Our target is NapD, a chaperone from Gammaproteobacteria. The site we are looking at is a stretch of beta sheet, largely hydrophobic, with neighbouring helices and a loop.

Here is the target: MNICSAIVHAKPEMAGVVRTDLERFPGVEIHGGVEEGKLIVTLEGENDDALADTMAEFNDVTGVINTVMIYHYCAEESADEEVSK

And here is our starting antibody Fv: VH: EVQLVQSGAEVKKPGSSVKVSCKASGYTLNNYAISWVRQAPGQGLEWMGVINFSSGRTNYAQKFQGRVTITADESTSTAYMELSSLRSEDTAVYYCARHAILGEEYVTYWGQGTLVTVSS VL: NFMLTQPHSVSESPGKTVTISCTRSSGSIGLFAVQWYQQRPGSAPTTVIYESNERPSGVPDRFSGSIDSSSNSASLTISGLKTEDEADYYCQSFSLSSGADVFGGGTKLTVL

Backbone model:
């Protein structure tokens, strides 16, 4: 399992809708920033290609301005590992 | 402000090991990583590896796989990098750098560097 | 498994503007945060740009970062060039496939 953190910049007025749409992606969690339109996101996936594909799809979500990966790391494997908070 | 303070300079013989410490202070985020980067005299920055501070997971550059061990002590906010089987080409300044993984501040902060000299 | 390519050196006169490029050999430059580090002789690197175009507190606004997706490159632009800007500059991004930080080779900026 590979995990990365990313910032998704959203139009502020659409941030709530963007959050909901992003949470539909498997392995995606929102950790804050919704009210500022600067959503702090973690992505978990099978491999690095899957993570890259998911990040590329974020830019097609209505209301998303851009998506930028901040850092990459391997978490200890567990489907529900608490790596945020 | 985040501050990284590294252990002092070391002089080592070929074949020995060195262990450099990096203590983080200031506001500490729950999810951050400490990377280790070295710089030989007159050369650029060379990434050695990284540790996720909360999980203890590491990732090493292939060049150093088998010789480098990065560890962390969460209770003291200190990371360690140990490089074994030292050679003269390992003479370099070794830096730690802190990366926020989650949080509101993503500025990379650098330690002051630790000179390791490997001499015969 | 990608490279970040920087020019080996650039020079420009005080008061002018210089741009240092950082070209990513594979994968999109805009998908991963780009950091820019300044390193003066004998000193540790310091961050002048993070998240591709953000400045840390205390960094003058004459430093700016940008992304050009068509050339797959990041740029550091320093306007109003001062002699104290003479330093080595490194770009850095992430390799998702190797889980590694990747540094450019560095650019020596000379202010003449």
């Amino acid at each position: 399992m590979n995990i990365c953190s990313a910032i998704v910049h959203a139009k502020p007025e659409m941030a709530g809708v963007v959050r909901t749409d992003l949470e539909r992606f498997p392995g995606v969690e929102i950790h804050g920033g919704v009210e500022e339109g600067k959503l702090i996101v973690t992505l978990e996936g099978e491999n690095d290609d899957a993570l890259a594909d998911t990040m590329a799809e974020f830019n097609d979500v209505t209301g998303v301005i851009n998506t930028v990966m901040i850092y990459h790391y391997c978490a200890e494997e567990s489907a529900d590992e608490e790596v945020s908070k | 402000e985040v501050q990284l303070v590294q252990s002092g300079a070391e002089v080592k013989k070929p074949g020995s090991s060195v262990k450099v410490s990096c203590k983080a202070s200031g506001y500490t985020l729950n999810n951050y990583a400490i990377s280790w980067v070295r710089q030989a005299p007159g050369q650029g920055l060379e990434w050695m590896g990284v540790i996720n501070f909360s999980s203890g997971r590491t990732n090493y550059a292939q060049k150093f796989q088998g010789r480098v061990t990065i560890t962390a002590d969460e209770s003291t906010s200190t990371a360690y990098m140990e490089l074994s089987s030292l050679r003269s080409e390992d003479t370099a300044v070794y830096y730690c750098a802190r990366h926020a993984i989650l949080g509101e501040e993503y500025v990379t902060y650098w330690g002051q560097g630790t000179l390791v000299t490997v001499s015969s | 498994n990608f490279m970040l390519t920087q020019p080996h050196s650039v020079s420009e006169s005080p008061g002018k503007t210089v741009t240092i490029s950082c070209t990513r050999s594979s994968g999109s430059i805009g998908l991963f945060a780009v950091q820019w580090y300044q390193q003066r002789p004998g000193s540790a690197p310091t961050t002048v740009i993070y998240e591709s175009n953000e400045r840390p507190s205390g960094v003058p606004d004459r430093f700016s970062g940008s992304i050009d997706s068509s050339s797959n490159s990041a740029s550091l632009t320093i306007s109003g060039l001062k002699t104290e800007d003479e330093a080595d500059y490194y770009c850095q991004s992430f390799s998702l496939s190797s889980g590694a930080d990747v540094f450019g080779g560095g650019t020596k900026l000379t202010v003449l």

H: and L: mark the binder's heavy and light chains, and target residues carry no prefix. Numbering runs sequentially along each chain, not by an antibody scheme. Every structure and every effect on binding here is a model's prediction, not a measurement. Each variant builds on the working design, the best so far. For now that is the starting Fv, which cannot be placed reliably on NapD.

## Variant 1

In silico, L:L31R in CDR-L1 should leave affinity about where it is. With leucine or arginine the docking is uncertain, so we have no contacts to interpret, and leucine stays.

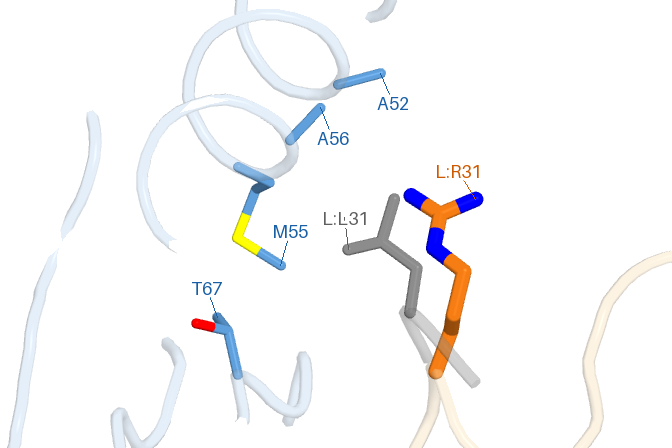
Here is L:L31R, with the old side chain gray, the new one orange, and target Ala52, Met55, Ala56 and Thr67 blue. In every panel, a dashed line is a polar contact in that particular model; the description keeps to bonds found in a majority of the models.

## Variant 2

Next is H:R57W in CDR-H2, and the prediction is no real change. Trading a charge for an aromatic ring leaves the placement unresolved, so we keep arginine.

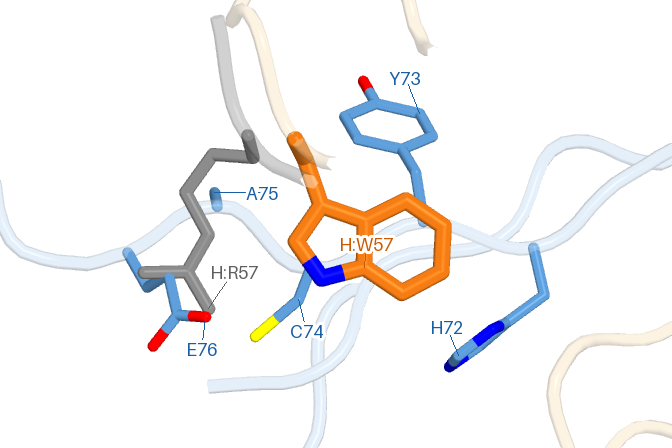
We see H:R57W beside target His72 through Glu76.

## Variant 3

The binder with L:S98R in CDR-L3 is a stronger predicted hit, and becomes the working design. A credible pose emerges, with the arginine just grazing Asp48. Opposite charges may help, but so faint a contact hardly explains the gain.

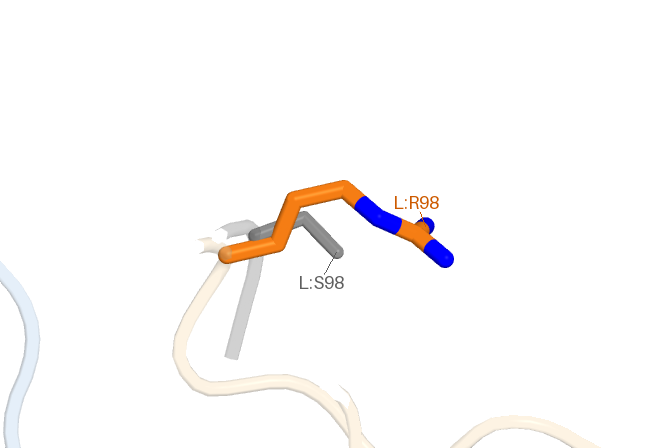
This is L:S98R, with no target residue near enough to draw.

## Variant 4

Judged against the working design, H:S35P, H:N52R, H:R57Y and L:A33W together give greatly diminished predicted binding, so we drop them. Beforehand, H:Ser35 in CDR-H1 brushes Tyr71, H:Asn52 and H:Arg57 hold Tyr73 through Ala75, and L:Ala33 in CDR-L1 meets Met69 and Ile70. Afterwards, no reliable pose remains. Backbone strain or crowding could be responsible, but we cannot single out a swap.

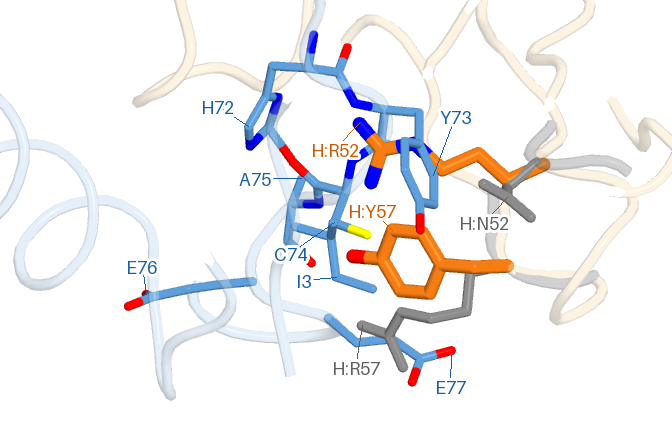
H:R57Y and H:N52R are laid onto the earlier pose, near target His72 through Glu77.

## Variant 5

H:N52W in CDR-H2 appears beneficial to modelled binding, and we carry it forward. Asparagine rests against Tyr73; tryptophan instead spans Tyr71, His72 and Cys74 and hydrogen-bonds to the His72 backbone. Its broad ring probably suits this strand end by covering more surface.

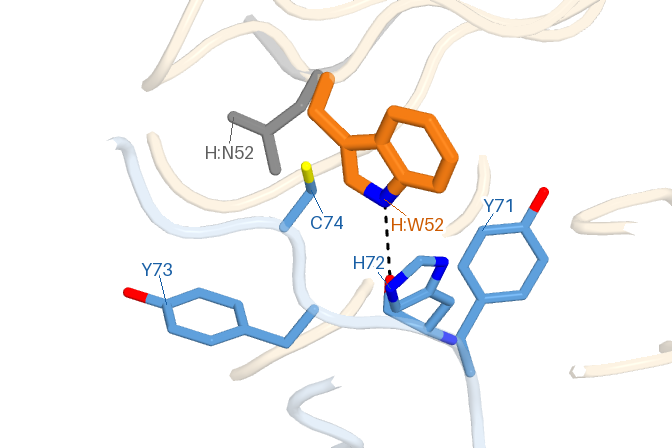
H:N52W appears with target Tyr71 through Cys74, the old binder overlaid on the new pose.

## Variant 6

We assess H:W52D, and the binder is predicted to underperform badly. Aspartate holds no lasting contact where tryptophan covers Tyr71, His72 and Cys74. The pose shifts, and although L:Leu96 gains Ala52, H:Ser55 loses its hydrogen bond to the Cys74 backbone. The ring looks like an anchor, and it stays.

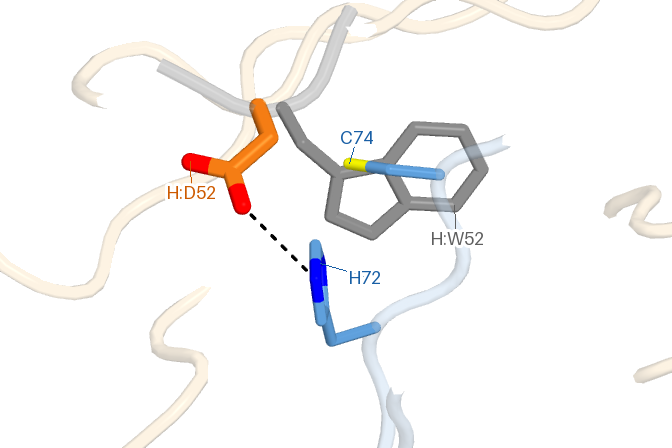
H:W52D appears with target His72 and Cys74, the old binder overlaid on the new pose.

## Variant 7

In silico, L:L31R, now tried on this working design, should lower affinity. The backbone hydrogen bond with Met69 survives, but leucine's packing against Asp48, Leu51, Ala52 and Met55 disappears. This helix face seems to prefer a hydrophobic partner, and a new contact between L:Leu96 and Met69 apparently cannot compensate. We keep leucine.

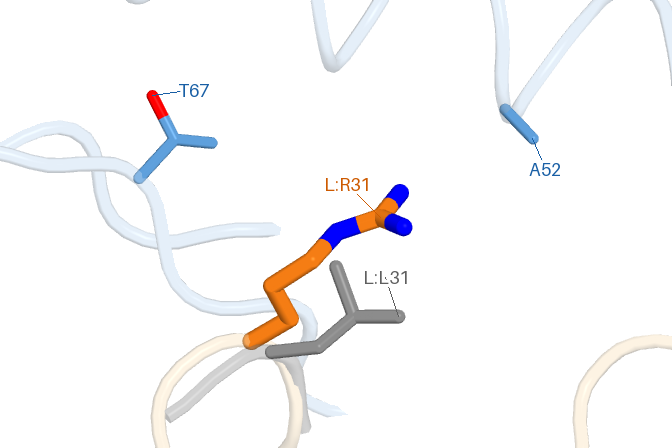
L:L31R sits by target Ala52 and Thr67, the old binder overlaid on the new pose.

## Variant 8

For L:F94I in CDR-L3, the prediction is a regression, so phenylalanine stays. Isoleucine retains Tyr71 and adds Met69, while H:Asn31 gains a hydrogen bond to Tyr73 and H:Ser55 reaches Ala75. The contacts don't explain this loss.

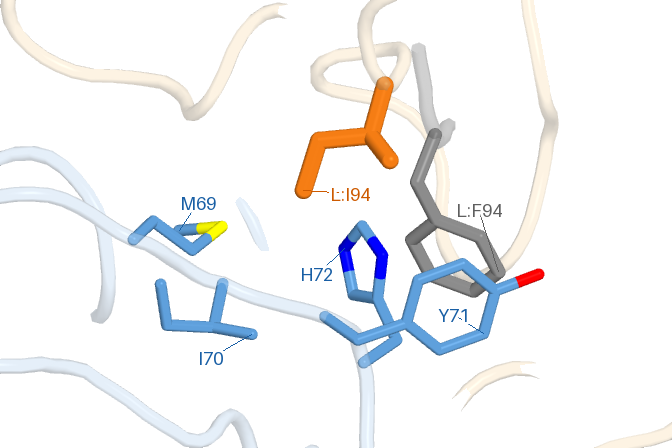
We see L:F94I against target Met69 through His72.

## Variant 9

The binder with H:Y106F, L:L31M, L:F94V and L:G99Q is a stronger computed hit, and we adopt all four swaps. In CDR-H3, H:Phe106 adds Ile40 to tyrosine's partners, Ile7 and Ile70; shedding a hydroxyl plausibly suits that greasy patch. L:Met31 keeps only Met55 on the helix, plus the Met69 backbone bond. L:Val94 adds Met69 to Tyr71, and position L:99 makes no persistent contact either way. Meanwhile L:Leu96 trades packing against His72 for Ala52 and Met69. We cannot credit any one swap.

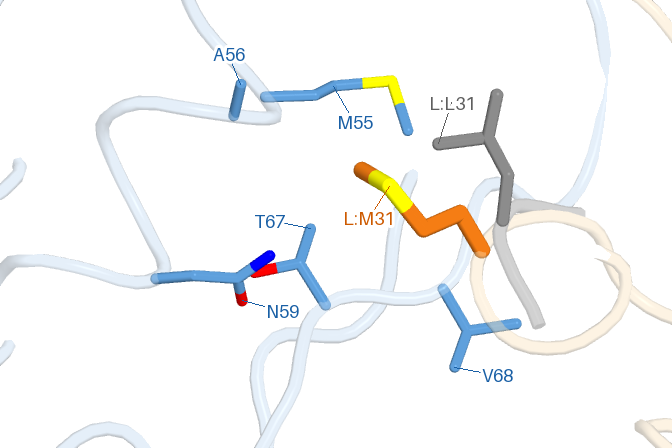
L:L31M appears near target Met55, Ala56 and Val68, the old binder overlaid on the new pose.

## Variant 10

Against the working design, H:N31S, H:S55G, L:F32M and L:D101K sharply diminish predicted binding, and we discard them. Originally, H:Asn31 meets Tyr73, H:Ser55 skims Cys74 through Glu76, L:Phe32 leans on Met69, and L:Asp101 hydrogen-bonds to Tyr71. Now the whole pose becomes uncertain. Reversing the charge beside Tyr71 is one suspect, though it isn't tested alone.

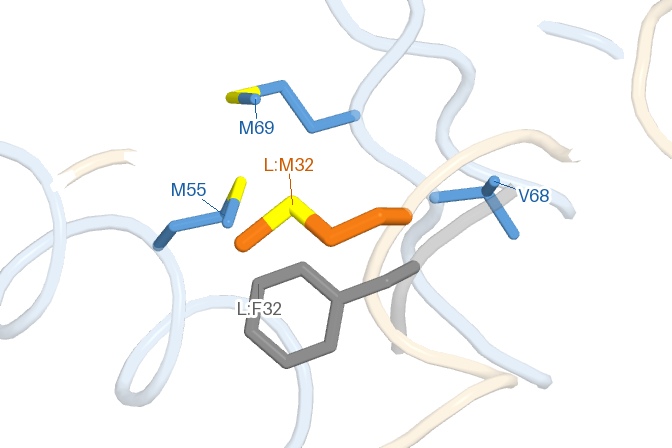
Here is L:F32M with target Met55, Val68 and Met69.

## Variant 11

L:S95I in CDR-L3 appears highly detrimental to modelled binding. Serine lightly touches Met69 and His72; isoleucine grazes only His72. Elsewhere, L:Val94 loses Met69, L:Leu96 loses Cys4, and H:Arg57 loses a salt bridge to Glu77. H:Glu104 gains a backbone hydrogen bond to Lys38 but nears the like-charged Glu36. The added bulk may unsettle the loop, and serine stays.

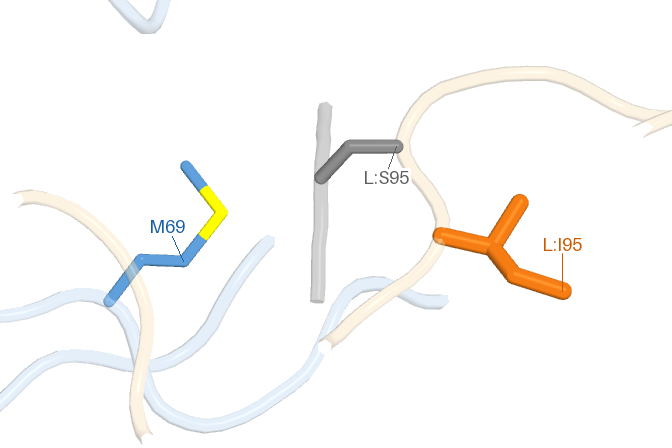
This is L:S95I beside target Met69.

## Variant 12

We assess L:A33V in CDR-L1, and the binder is expected to outperform the working design, so valine goes forward. Both residues hydrogen-bond with Met69, backbone to backbone, and lie against Ile70. Since the partners don't change, we can only infer that valine fits more snugly or favors a strand-like backbone.

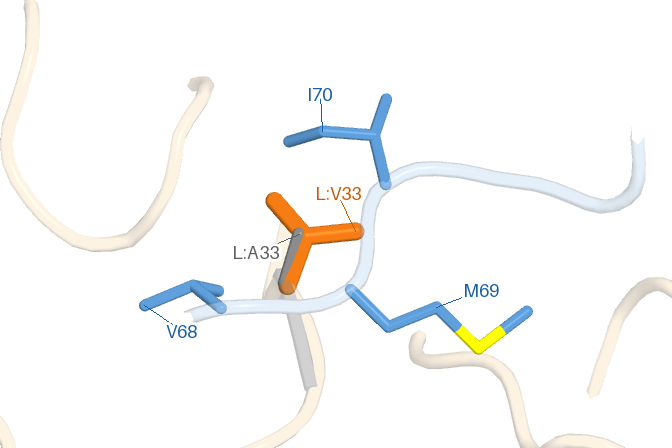
We see L:A33V along target Val68, Met69 and Ile70.

## Variant 13

In silico, H:F106V should lower affinity steeply. Valine keeps Ile70 but loses Ile7 and Ile40, presumably because it is too short to span them. H:Asn31 also slips off Tyr73, H:Ile101 leaves Tyr71, and H:Glu104 approaches Glu36. We keep phenylalanine.

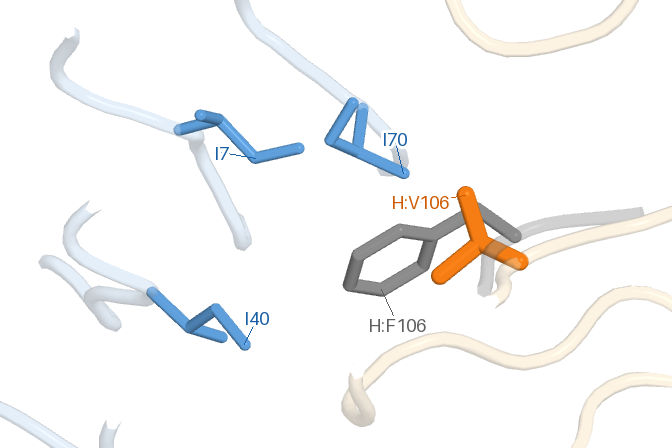
H:F106V faces target Ile7, Ile40 and Ile70.

## Variant 14

For L:S97H in CDR-L3, the computed verdict is essentially no change. Either residue only brushes Asp48 and His72, suggesting a peripheral position. Serine remains.

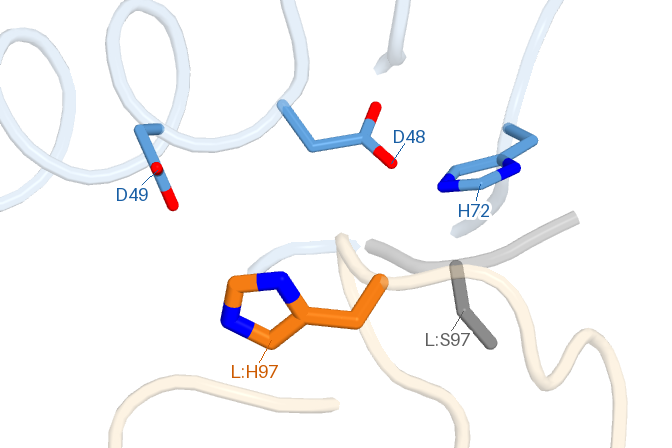
Here is L:S97H near target Asp48, Asp49 and His72.

## Variant 15

The binder with H:S35Y is a far weaker predicted hit. In the working design, serine hydrogen-bonds to Tyr71; its replacement makes only glancing contact. H:Asn31 loses Tyr73, L:Met31 loses Met55, and L:Leu96 loses Asp48. Perhaps the large ring wedges the interface apart. We stay with serine.

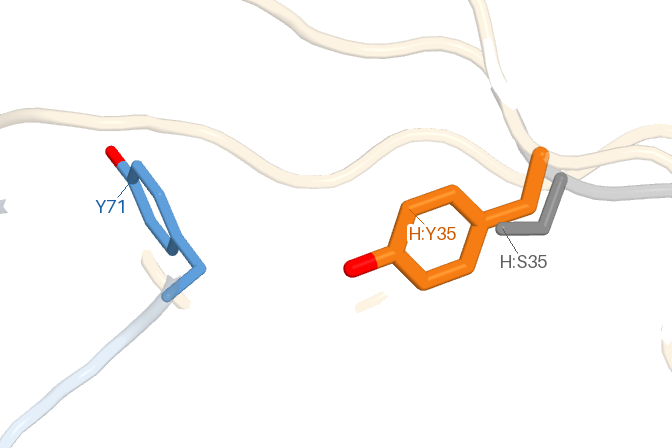
This is H:S35Y next to target Tyr71.

## Variant 16

Judged against the working design, H:V50T, H:R57N, H:G103L and L:G30V confer much poorer modelled binding, and none is kept. H:Thr50 turns a light touch on Tyr71 into packing and a hydrogen bond, while H:Asn57 exchanges arginine's partners, Glu81 and Ser84, for Cys74. Position H:103 still only grazes Ile40, as L:30 does Thr67 and Val68. Elsewhere, H:Asn31 loses Tyr73 and H:Ile101 loses Tyr71. The losses may outweigh the new bonds, but we cannot separate the swaps.

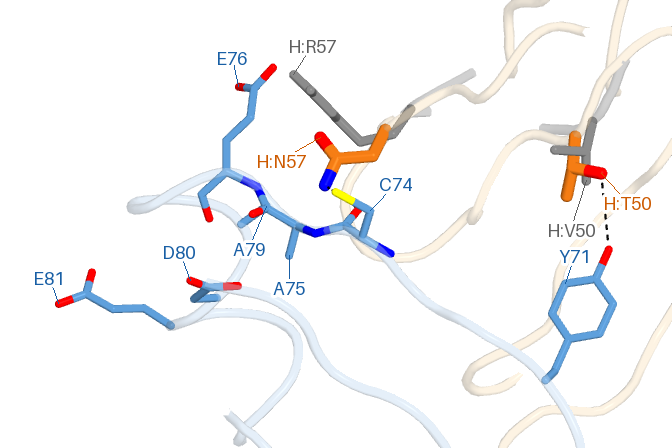
H:R57N and H:V50T appear with target residues including Tyr71, Cys74 and Glu81.

## Variant 17

L:M31T appears detrimental to predicted binding. Threonine preserves the Met69 backbone bond but loses Met55, as arginine does here. That again suggests a need for hydrophobic reach, and methionine stays.

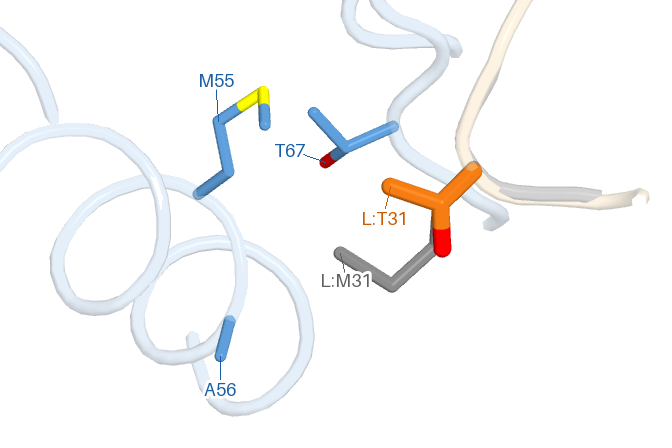
We see L:M31T near target Met55, Ala56 and Thr67.

## What NapD asks of a binder

The best design overall is variant 12, carrying H:N52W, H:Y106F, L:L31M, L:A33V, L:F94V, L:S98R and L:G99Q. It has a confidently modelled interface and is predicted to bind far better than the start.

Here is its sequence: VH: EVQLVQSGAEVKKPGSSVKVSCKASGYTLNNYAISWVRQAPGQGLEWMGVIWFSSGRTNYAQKFQGRVTITADESTSTAYMELSSLRSEDTAVYYCARHAILGEEFVTYWGQGTLVTVSS VL: NFMLTQPHSVSESPGKTVTISCTRSSGSIGMFVVQWYQQRPGSAPTTVIYESNERPSGVPDRFSGSIDSSSNSASLTISGLKTEDEADYYCQSVSLSRQADVFGGGTKLTVL

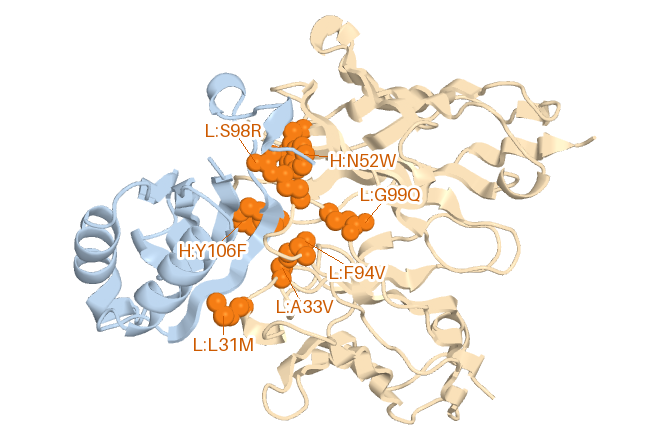
The final complex shows the target in pale blue, the binder in pale orange, and side chains changed from the start as orange spheres.

So the predictions favor a binder that grips the strand from Met69 to His72. L:Met31 and L:Val33 pair with the Met69 backbone, and the valine also rests on Ile70. Tyr71 takes hydrogen bonds from H:Ser35 and L:Asp101, and is surrounded by residues including H:Trp52, H:Ile101 and L:Val94.

Around that strand, they favor a broad aromatic at H:52, phenylalanine at H:106 across the isoleucine patch, and methionine or leucine at L:31 to reach Met55. L:Leu96 adds packing against the helix, and L:Glu51 forms a salt bridge with Lys38. Arginine is favored at L:98, though its role is unclear.

What they disfavor is replacing the aromatic anchors with small residues, putting a polar side chain at L:31, or forcing bulk into the places held by H:Ser35 and L:Ser95.